# A Minibinder Against a DPANN Acylphosphatase

The target is an acylphosphatase from the DPANN group: MRRVKVIIYGDVQGKYFRAGIKEKALFLDLNGYVKNNDDGSVTAILEGDDADIEEMIEFCKEGVRGASVDDVEVIEQDFKEEFDDFEIRY

The starting design is an 80-residue minibinder: NREIVIVYQISLLTKSPEGAIKIFNQLKEIGLEPKIVQEGEYIRIYGETTDREIAERALDIFLENAEVYDLDFEIRKIER

Modelled complex:
Amino acid sequence: MRRVKVIIYGDVQGKYFRAGIKEKALFLDLNGYVKNNDDGSVTAILEGDDADIEEMIEFCKEGVRGASVDDVEVIEQDFKEEFDDFEIRY
Amino acid sequence: NREIVIVYQISLLTKSPEGAIKIFNQLKEIGLEPKIVQEGEYIRIYGETTDREIAERALDIFLENAEVYDLDFEIRKIER
């Protein structure tokens, strides 16, 4: 079990990018949240297995139709088991 | 033996008849047996599968079409 903070830069604040991350988290059994940041980037907090987190990171790098991902920053955090679902935060 | 089966339920709404027909056909092509119904101003397409890869392909279809046809979609994971 791992926890990461993922910061995604680019033209990424359309509603379907966060929706894609939320639904992908379902398949990967990841908990946490995703939100738009005031600076135009997107943050996702992910808790789960290492392989599943890496698959989500690759999804974020690819983006969705209508989004343009310039960079993805991954920050390791101590696993806290803080979440029991995955949600979009506003 | 008791069987525990993971089922992925997919559902989407759109006001676009063109989008509904396109997505219905795409879902059939990947192996789903979707249903389509009129719910007032909206058209609902829904289905289910036990195959995770098919469900992920359905998500890809939704995301590719979402902005063009203004989709509202959901995927649920249930044990049966």

The site on the target is largely helical. Tyr16 lies toward one end, near Lys15 and a loop bearing Val64 and Arg65. Leu26 and Phe27 lie toward the other, near Asp29, with Gly20, Glu23 and Lys24 in between. The binder covers this surface mainly with its second helix, its fourth strand and the loop joining them.

All structures and binding effects described here are computed, not measured in a laboratory. Each variant is compared with its parent, the best design up to that point.

## 1. Leu59 to Trp

With the mutation of Leu59 to Trp, the binder's predicted affinity falls sharply. In the parent, this second-helix leucine rests against the target's Glu23 and Phe27. The variant has no reliable pose, which suggests that an indole is too bulky for this central position.

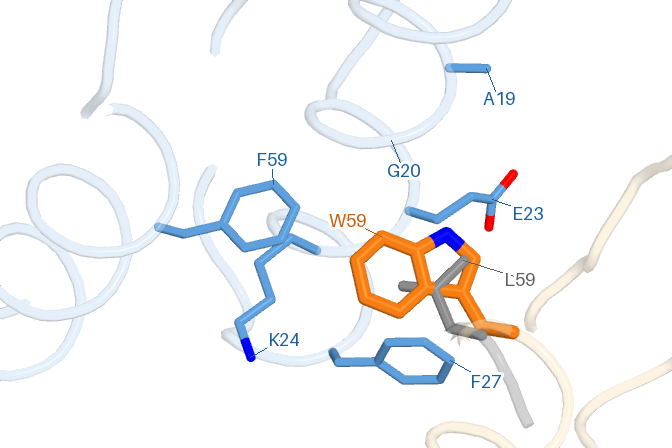
Leu59 to Trp among target residues including Glu23, Lys24 and Phe27, with the old side chain gray, the new one orange and the target's residues blue. The close-ups each come from a single predicted structure, whose polar contacts are dashed; the text follows the consensus of the predictions, so the two can differ.

## 2. Ala55 to Gly

Changing Ala55 to Gly is predicted to favor complex formation strongly. The alanine, in the second helix, presses on the target's Phe27, whereas glycine only grazes it. Binder Tyr8 gains contact with target Leu26, while binder Ile75 loses both that contact and its backbone hydrogen bond to target Glu23.

Glycine usually destabilizes a helix, but removing the methyl group may let the binder settle more comfortably around Phe27. This variant becomes the parent.

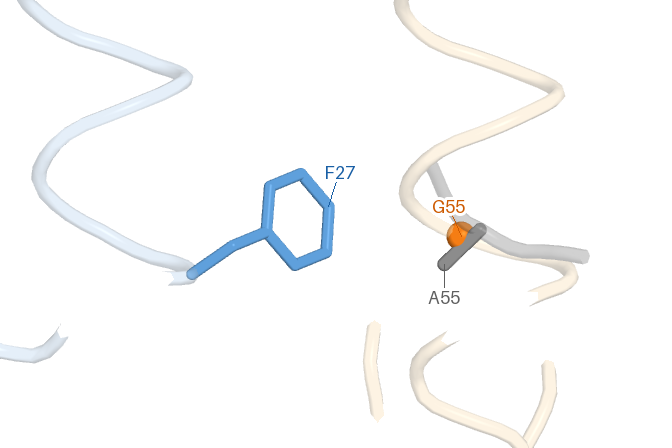
Ala55 to Gly beside the target's Phe27.

## 3. Glu64 to Asp

The Glu64 to Asp variant is expected to engage the target about as strongly as the parent does. The second-helix glutamate forms a salt bridge with target Arg65; the shorter aspartate has a backbone hydrogen bond to that residue instead. Binder Ile75 also regains its hydrogen bond to target Glu23. This particular salt bridge seems replaceable, and the parent is retained.

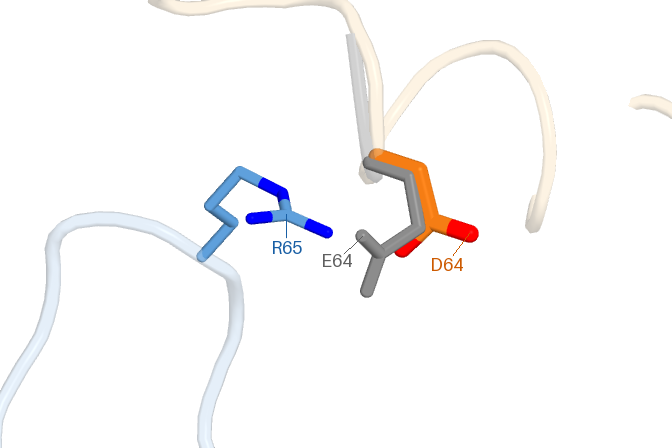
Glu64 to Asp beside the target's Arg65.

## 4. Ile45 to Val

With Ile45 changed to Val, predicted binding is about the same as for the parent. Neither side chain makes lasting contact with the target from this third-strand position. Both are branched at the beta carbon and suit a strand, which may explain the tolerance. The mutation is not carried forward.

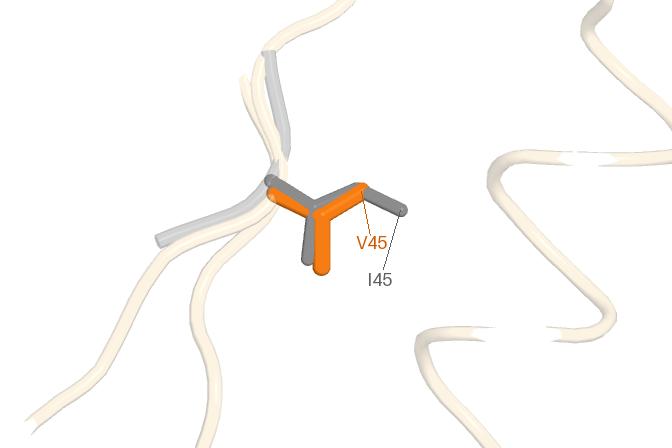
Ile45 to Val, with no target residue close enough to be drawn.

## 5. Tyr8 to Phe and Phe73 to Asp

Introduced together, Tyr8 to Phe and Phe73 to Asp severely impair predicted binding. In the parent, Tyr8 in the first strand lies against target Leu26 and Phe27, and Phe73 in the fourth strand meets target Tyr16. No dependable pose emerges for the variant. Replacing an aromatic ring with a carboxylate is the more drastic change chemically, but the two effects cannot be separated.

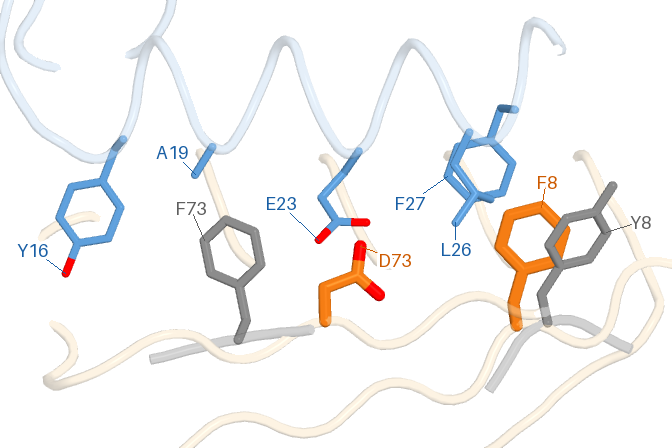
Tyr8 to Phe and Phe73 to Asp, laid onto the parent's pose near target Tyr16, Glu23, Leu26 and Phe27.

## 6. Lys77 to Tyr

When Lys77 is mutated to Tyr, the computed affinity drops steeply. This fourth-strand lysine does two jobs: its hydrocarbon stem lies on target Leu26, and its amino group pairs with target Asp29. Tyrosine is stiffer and uncharged, so it cannot reproduce that pairing. This is a plausible cause, although the variant's placement is too uncertain to confirm it.

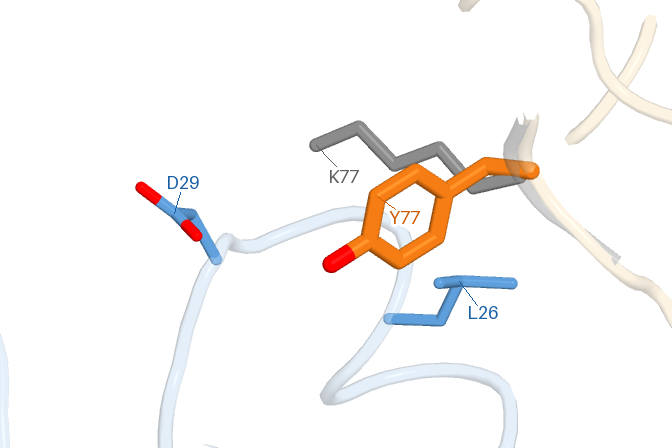
Lys77 to Tyr near the target's Leu26 and Asp29.

## 7. Asp70 to Trp and Ile75 to Arg

Combining Asp70 to Trp with Ile75 to Arg likely disfavors complex formation to a large degree. The parent's Asp70, in the connecting loop, forms a salt bridge with target Lys15, and its Ile75, in the fourth strand, contacts target Glu23 and Phe27. The variant cannot be positioned with confidence. It removes a charge partner and puts a charge at a nonpolar contact, and either could be responsible.

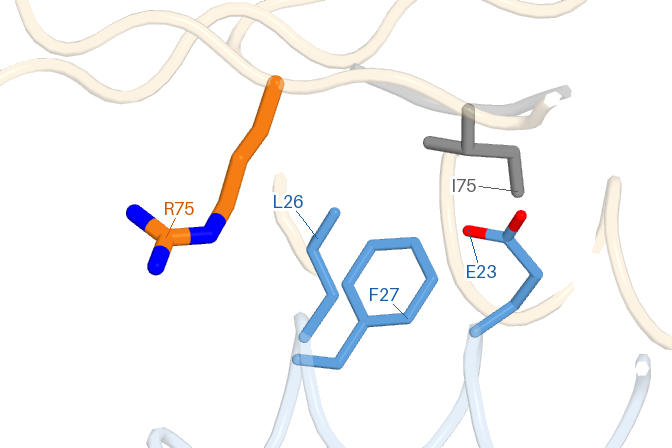
Ile75 to Arg, laid onto the parent's pose near target Glu23, Leu26 and Phe27.

## 8. Phe73 to Ala and Lys77 to Val

The variant carrying Phe73 to Ala and Lys77 to Val is modelled as engaging the target far less strongly than the parent. Ala73 touches target Glu23 in place of Tyr16, and Val77 touches target Phe27, giving up Leu26 and the salt bridge to Asp29.

The interface also shifts. Binder Phe62 and Ile75 gain interactions with target Glu23, and binder Asp70 with Tyr16. However, binder Tyr8 leaves target Leu26, binder Leu63 leaves target Val64, and binder Ala66 loses its hydrogen bond to Tyr16. The new contacts apparently fail to compensate, though neither mutation can be singled out.

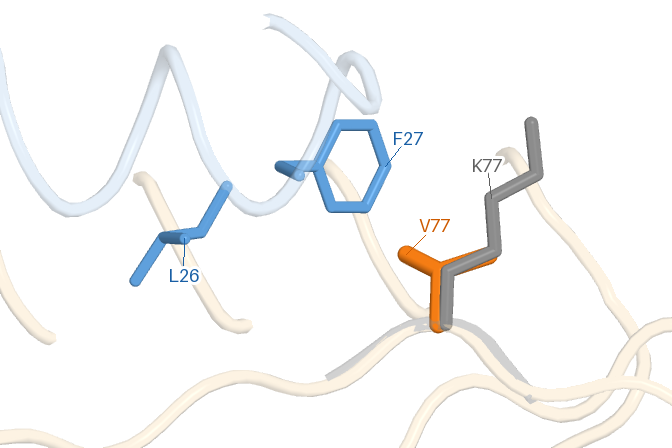
Lys77 to Val near target Leu26 and Phe27, with the parent laid onto the variant's pose.

## 9. Ile75 to Lys

With Ile75 changed to Lys alone, predicted binding is much weaker than for the parent. No trustworthy pose is found. The nearby target Glu23 might seem to invite a cation, but the isoleucine also covers Phe27. A compact, branched hydrocarbon probably serves that ring, and the binder's own strand, better than a flexible charged chain.

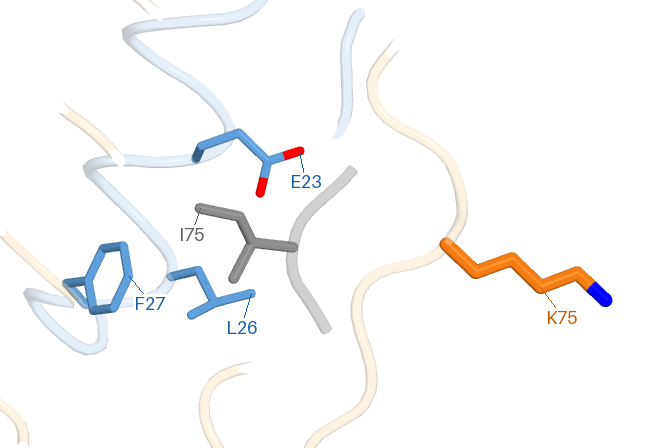
Ile75 to Lys, laid onto the parent's pose near target Glu23, Leu26 and Phe27.

## 10. Ala66 to Val

Placed in the parent, the Ala66 to Val mutation greatly impairs computed binding. The second-helix alanine touches target Tyr16 and makes a backbone hydrogen bond to it. Valine still touches the ring but loses the bond. Binder Leu71 loses its own backbone hydrogen bond to Tyr16, and binder Phe73 loses contact with it too. The added methyl groups appear to wedge apart a closely fitted cluster.

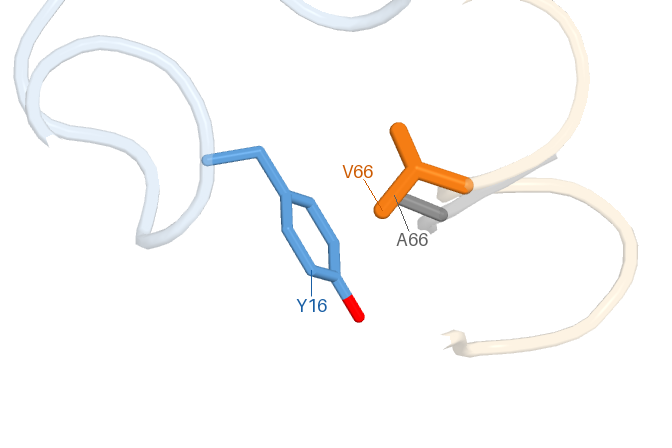
Ala66 to Val beside the target's Tyr16.

## 11. Glu56 to Asp

Shortening Glu56 to Asp lowers the predicted affinity markedly. The second-helix glutamate pairs with target Lys24 and lies against Phe27, though it is also close to the like charge of target Glu55. Aspartate keeps the salt bridge and escapes that repulsion, but no longer reaches Phe27. Binder Tyr8 loses target Leu26, while binder Ile75 regains its bond to Glu23. Charge alone seems insufficient here, and glutamate's extra methylene may matter for packing.

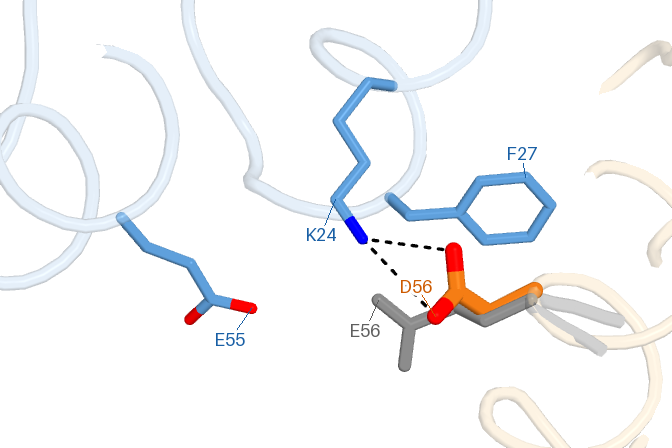
Glu56 to Asp among the target's Lys24, Phe27 and Glu55.

## 12. Ala66 to Trp and Ile75 to Met

Ala66 to Trp together with Ile75 to Met is expected to disfavor complex formation heavily. The parent's alanine fits against target Tyr16 and its isoleucine against Glu23 and Phe27; the variant's contacts cannot be assigned reliably. Given the result with valine, crowding by Trp66 is a reasonable suspicion, but the effect of Met75 remains unknown.

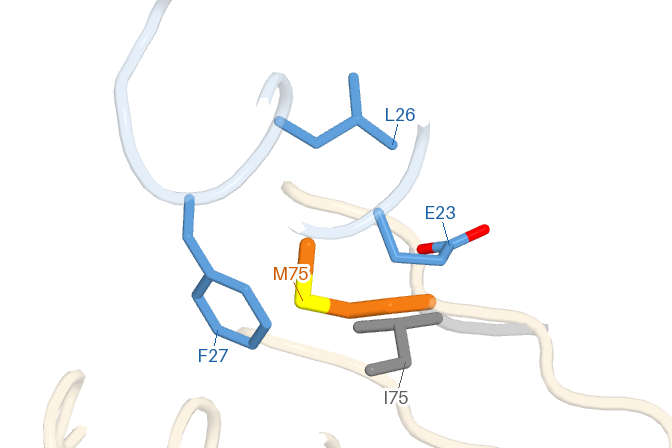
Ile75 to Met near the target's Glu23, Leu26 and Phe27.

## 13. Glu56 to Asp and Lys77 to Tyr

The variant combining Glu56 to Asp with Lys77 to Tyr is predicted to hold the target far less strongly than the parent. It has no well-defined pose. Each mutation is unfavorable alone, one withdrawing from target Phe27 and the other removing the charge that pairs with Asp29, and there is no sign that either rescues the other.

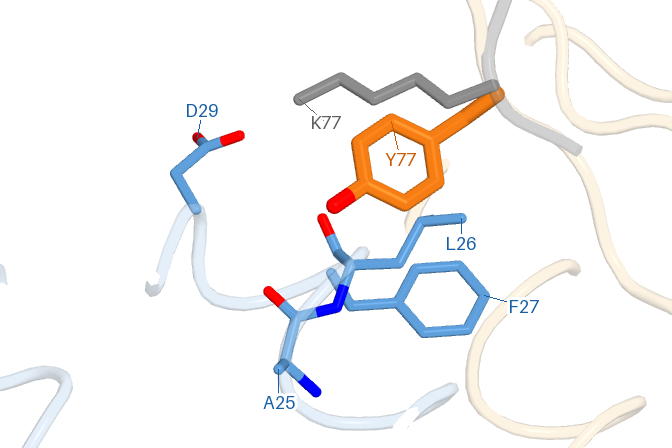
Lys77 to Tyr, laid onto the parent's pose near target Leu26, Phe27 and Asp29.

## 14. Arg52 to Glu and Leu71 to Phe

With Arg52 to Glu and Leu71 to Phe in place, modelled binding is weaker than for the parent. Arg52, in the second helix, lies against target Phe27 and hydrogen-bonds to its backbone. Glutamate keeps the packing but cannot donate that bond. In the loop, Phe71 preserves the backbone hydrogen bond to target Tyr16, and binder Ile75 recovers its bond to Glu23. The visible loss is at position 52, but a cost from Phe71 cannot be excluded.

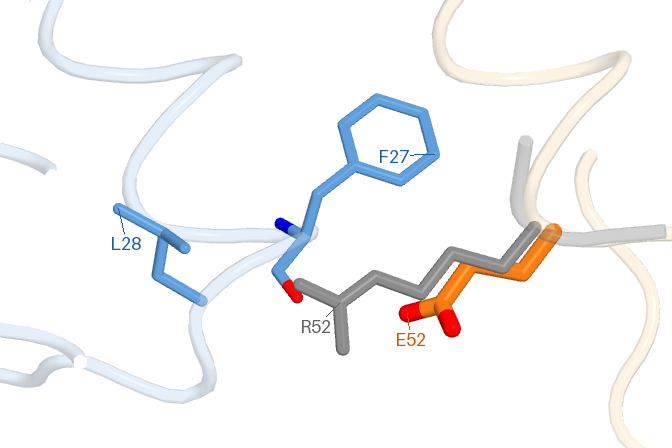
Arg52 to Glu near the target's Phe27 and Leu28.

## 15. Lys77 to Arg

Swapped into the parent, Lys77 to Arg impairs predicted binding. Arginine retains the positive charge and the contact with target Leu26, yet the salt bridge to Asp29 disappears. Its longer reach and flat guanidinium group may fit this spacing poorly. The penalty is milder than with tyrosine, and both results point to the value of the lysine's ion pair.

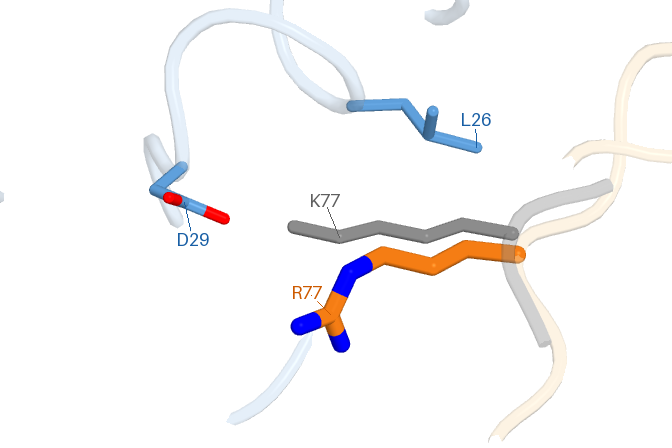
Lys77 to Arg near the target's Leu26 and Asp29.

## 16. Ala66 to Arg

On mutation of Ala66 to Arg, the expected affinity falls a long way. The variant yields no credible pose in which to examine the former contacts with target Tyr16. As with valine and tryptophan, the simplest inference is a lack of room, perhaps aggravated here by the positive charge of target Lys15.

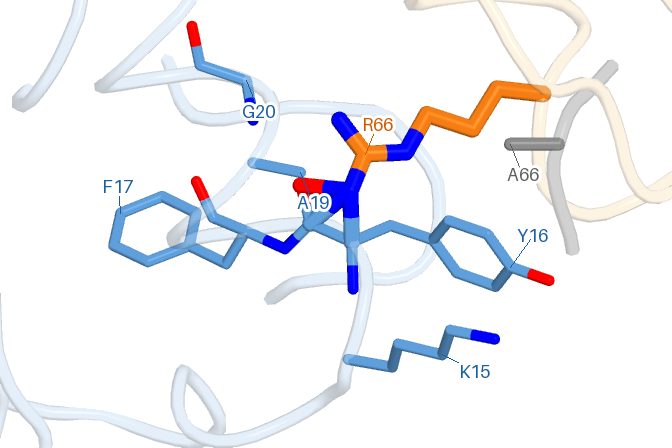
Ala66 to Arg among target residues including Lys15, Tyr16, Ala19 and Gly20.

## 17. Glu67 to Leu and Val68 to Asp

Glu67 to Leu together with Val68 to Asp likely favors complex formation. Both positions lie late in the second helix. Glu67 contacts target Tyr16, and leucine extends that contact to Arg65. Val68 has no stable contact, whereas aspartate forms a salt bridge with Arg65, which binder Glu64 relinquishes.

A nonpolar neighbor and a newly placed carboxylate plausibly suit the arginine's hydrocarbon stem and charged tip, although their contributions are not isolated. This variant becomes the parent.

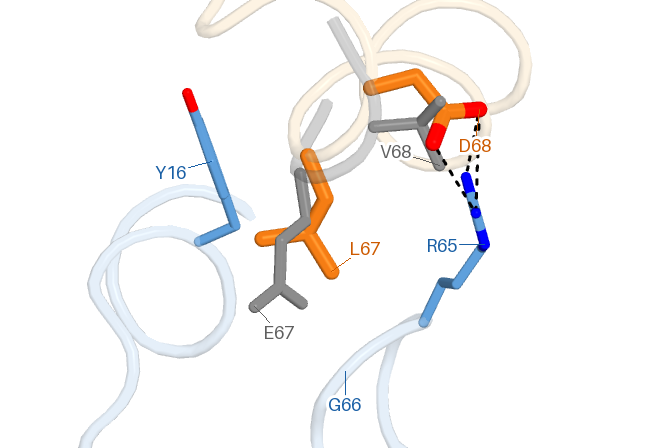
Glu67 to Leu and Val68 to Asp near the target's Tyr16, Arg65 and Gly66.

## 18. Glu56 to Trp

The Glu56 to Trp variant is computed to engage the target much less strongly than the new parent. Tryptophan spreads over target Lys24, Phe27, Leu28 and Glu55 but cannot form the glutamate's salt bridge. Binder Asp60 pairs with Lys24 instead, and binder Ile75 loses its packing against target Glu23. Broader contact does not help, perhaps because the ring covers charged groups and disturbs the neighboring fit.

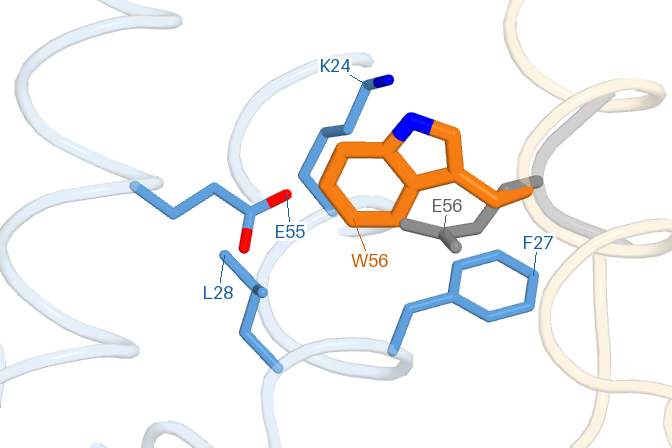
Glu56 to Trp among the target's Lys24, Phe27, Leu28 and Glu55.

## 19. Glu56 to Lys and Leu71 to Arg

With Glu56 to Lys and Leu71 to Arg, predicted binding is far weaker than for the parent. The pose is left unresolved. Lys56 could attract target Glu55, but it would face a like charge in its former partner, Lys24. Arg71 adds a charge to the loop whose backbone bonds to target Tyr16. Either change may contribute.

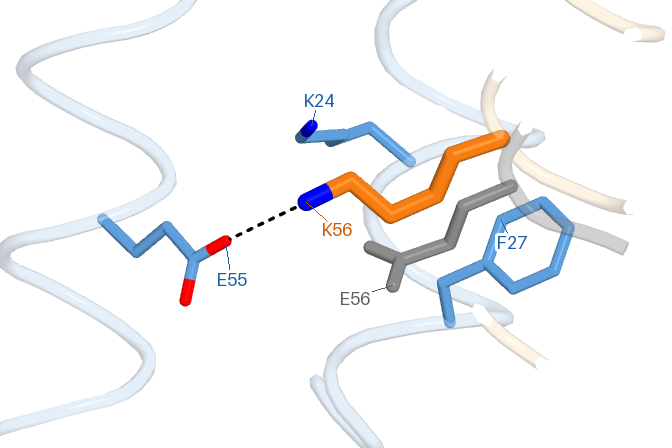
Glu56 to Lys among the target's Lys24, Phe27 and Glu55.

## What the target asks of a binder

The best design overall is variant 17, which carries Ala55 to Gly, Glu67 to Leu and Val68 to Asp: NREIVIVYQISLLTKSPEGAIKIFNQLKEIGLEPKIVQEGEYIRIYGETTDREIGERALDIFLENALDYDLDFEIRKIER

Its interface is modelled with confidence, and its predicted binding is far better than that of the starting design.

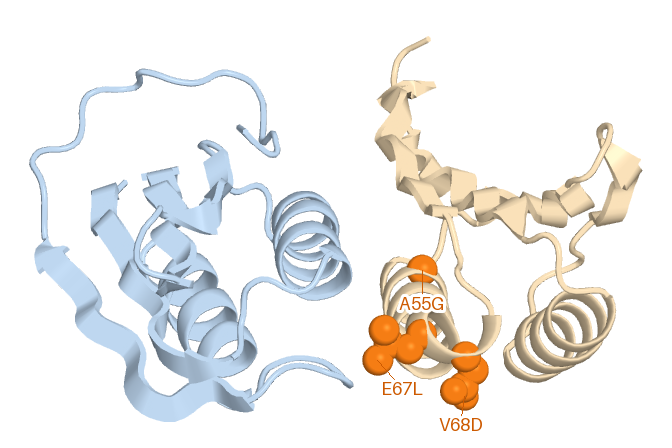
The final complex, with the target pale blue, the binder pale orange and the side chains that differ from the start as orange spheres.

The predictions favor a close fit around two aromatic residues of the target. At Phe27, the binder supplies Tyr8, Leu59, Ile75 and the stems of Arg52 and Glu56, and does better with glycine than alanine at position 55. At Tyr16, the favored arrangement has a small Ala66, nonpolar Leu67 and Phe73, and backbone hydrogen bonds from positions 66 and 71. Between them, binder Leu63 covers target Gly20, Phe59 and Val64, though it is never varied.

Around this core, the favored design pairs binder Glu56 with target Lys24, Lys77 with Asp29, Asp70 with Lys15, and Asp68 with Arg65. Reach appears to matter as well as charge, since even Asp56 and Arg77 are predicted to weaken binding, whereas position 64 accepts either acid. The predictions argue against added bulk at binder positions 59 and 66, a positive charge at 75, and aromatic rings in place of the charged side chains at 56 and 77.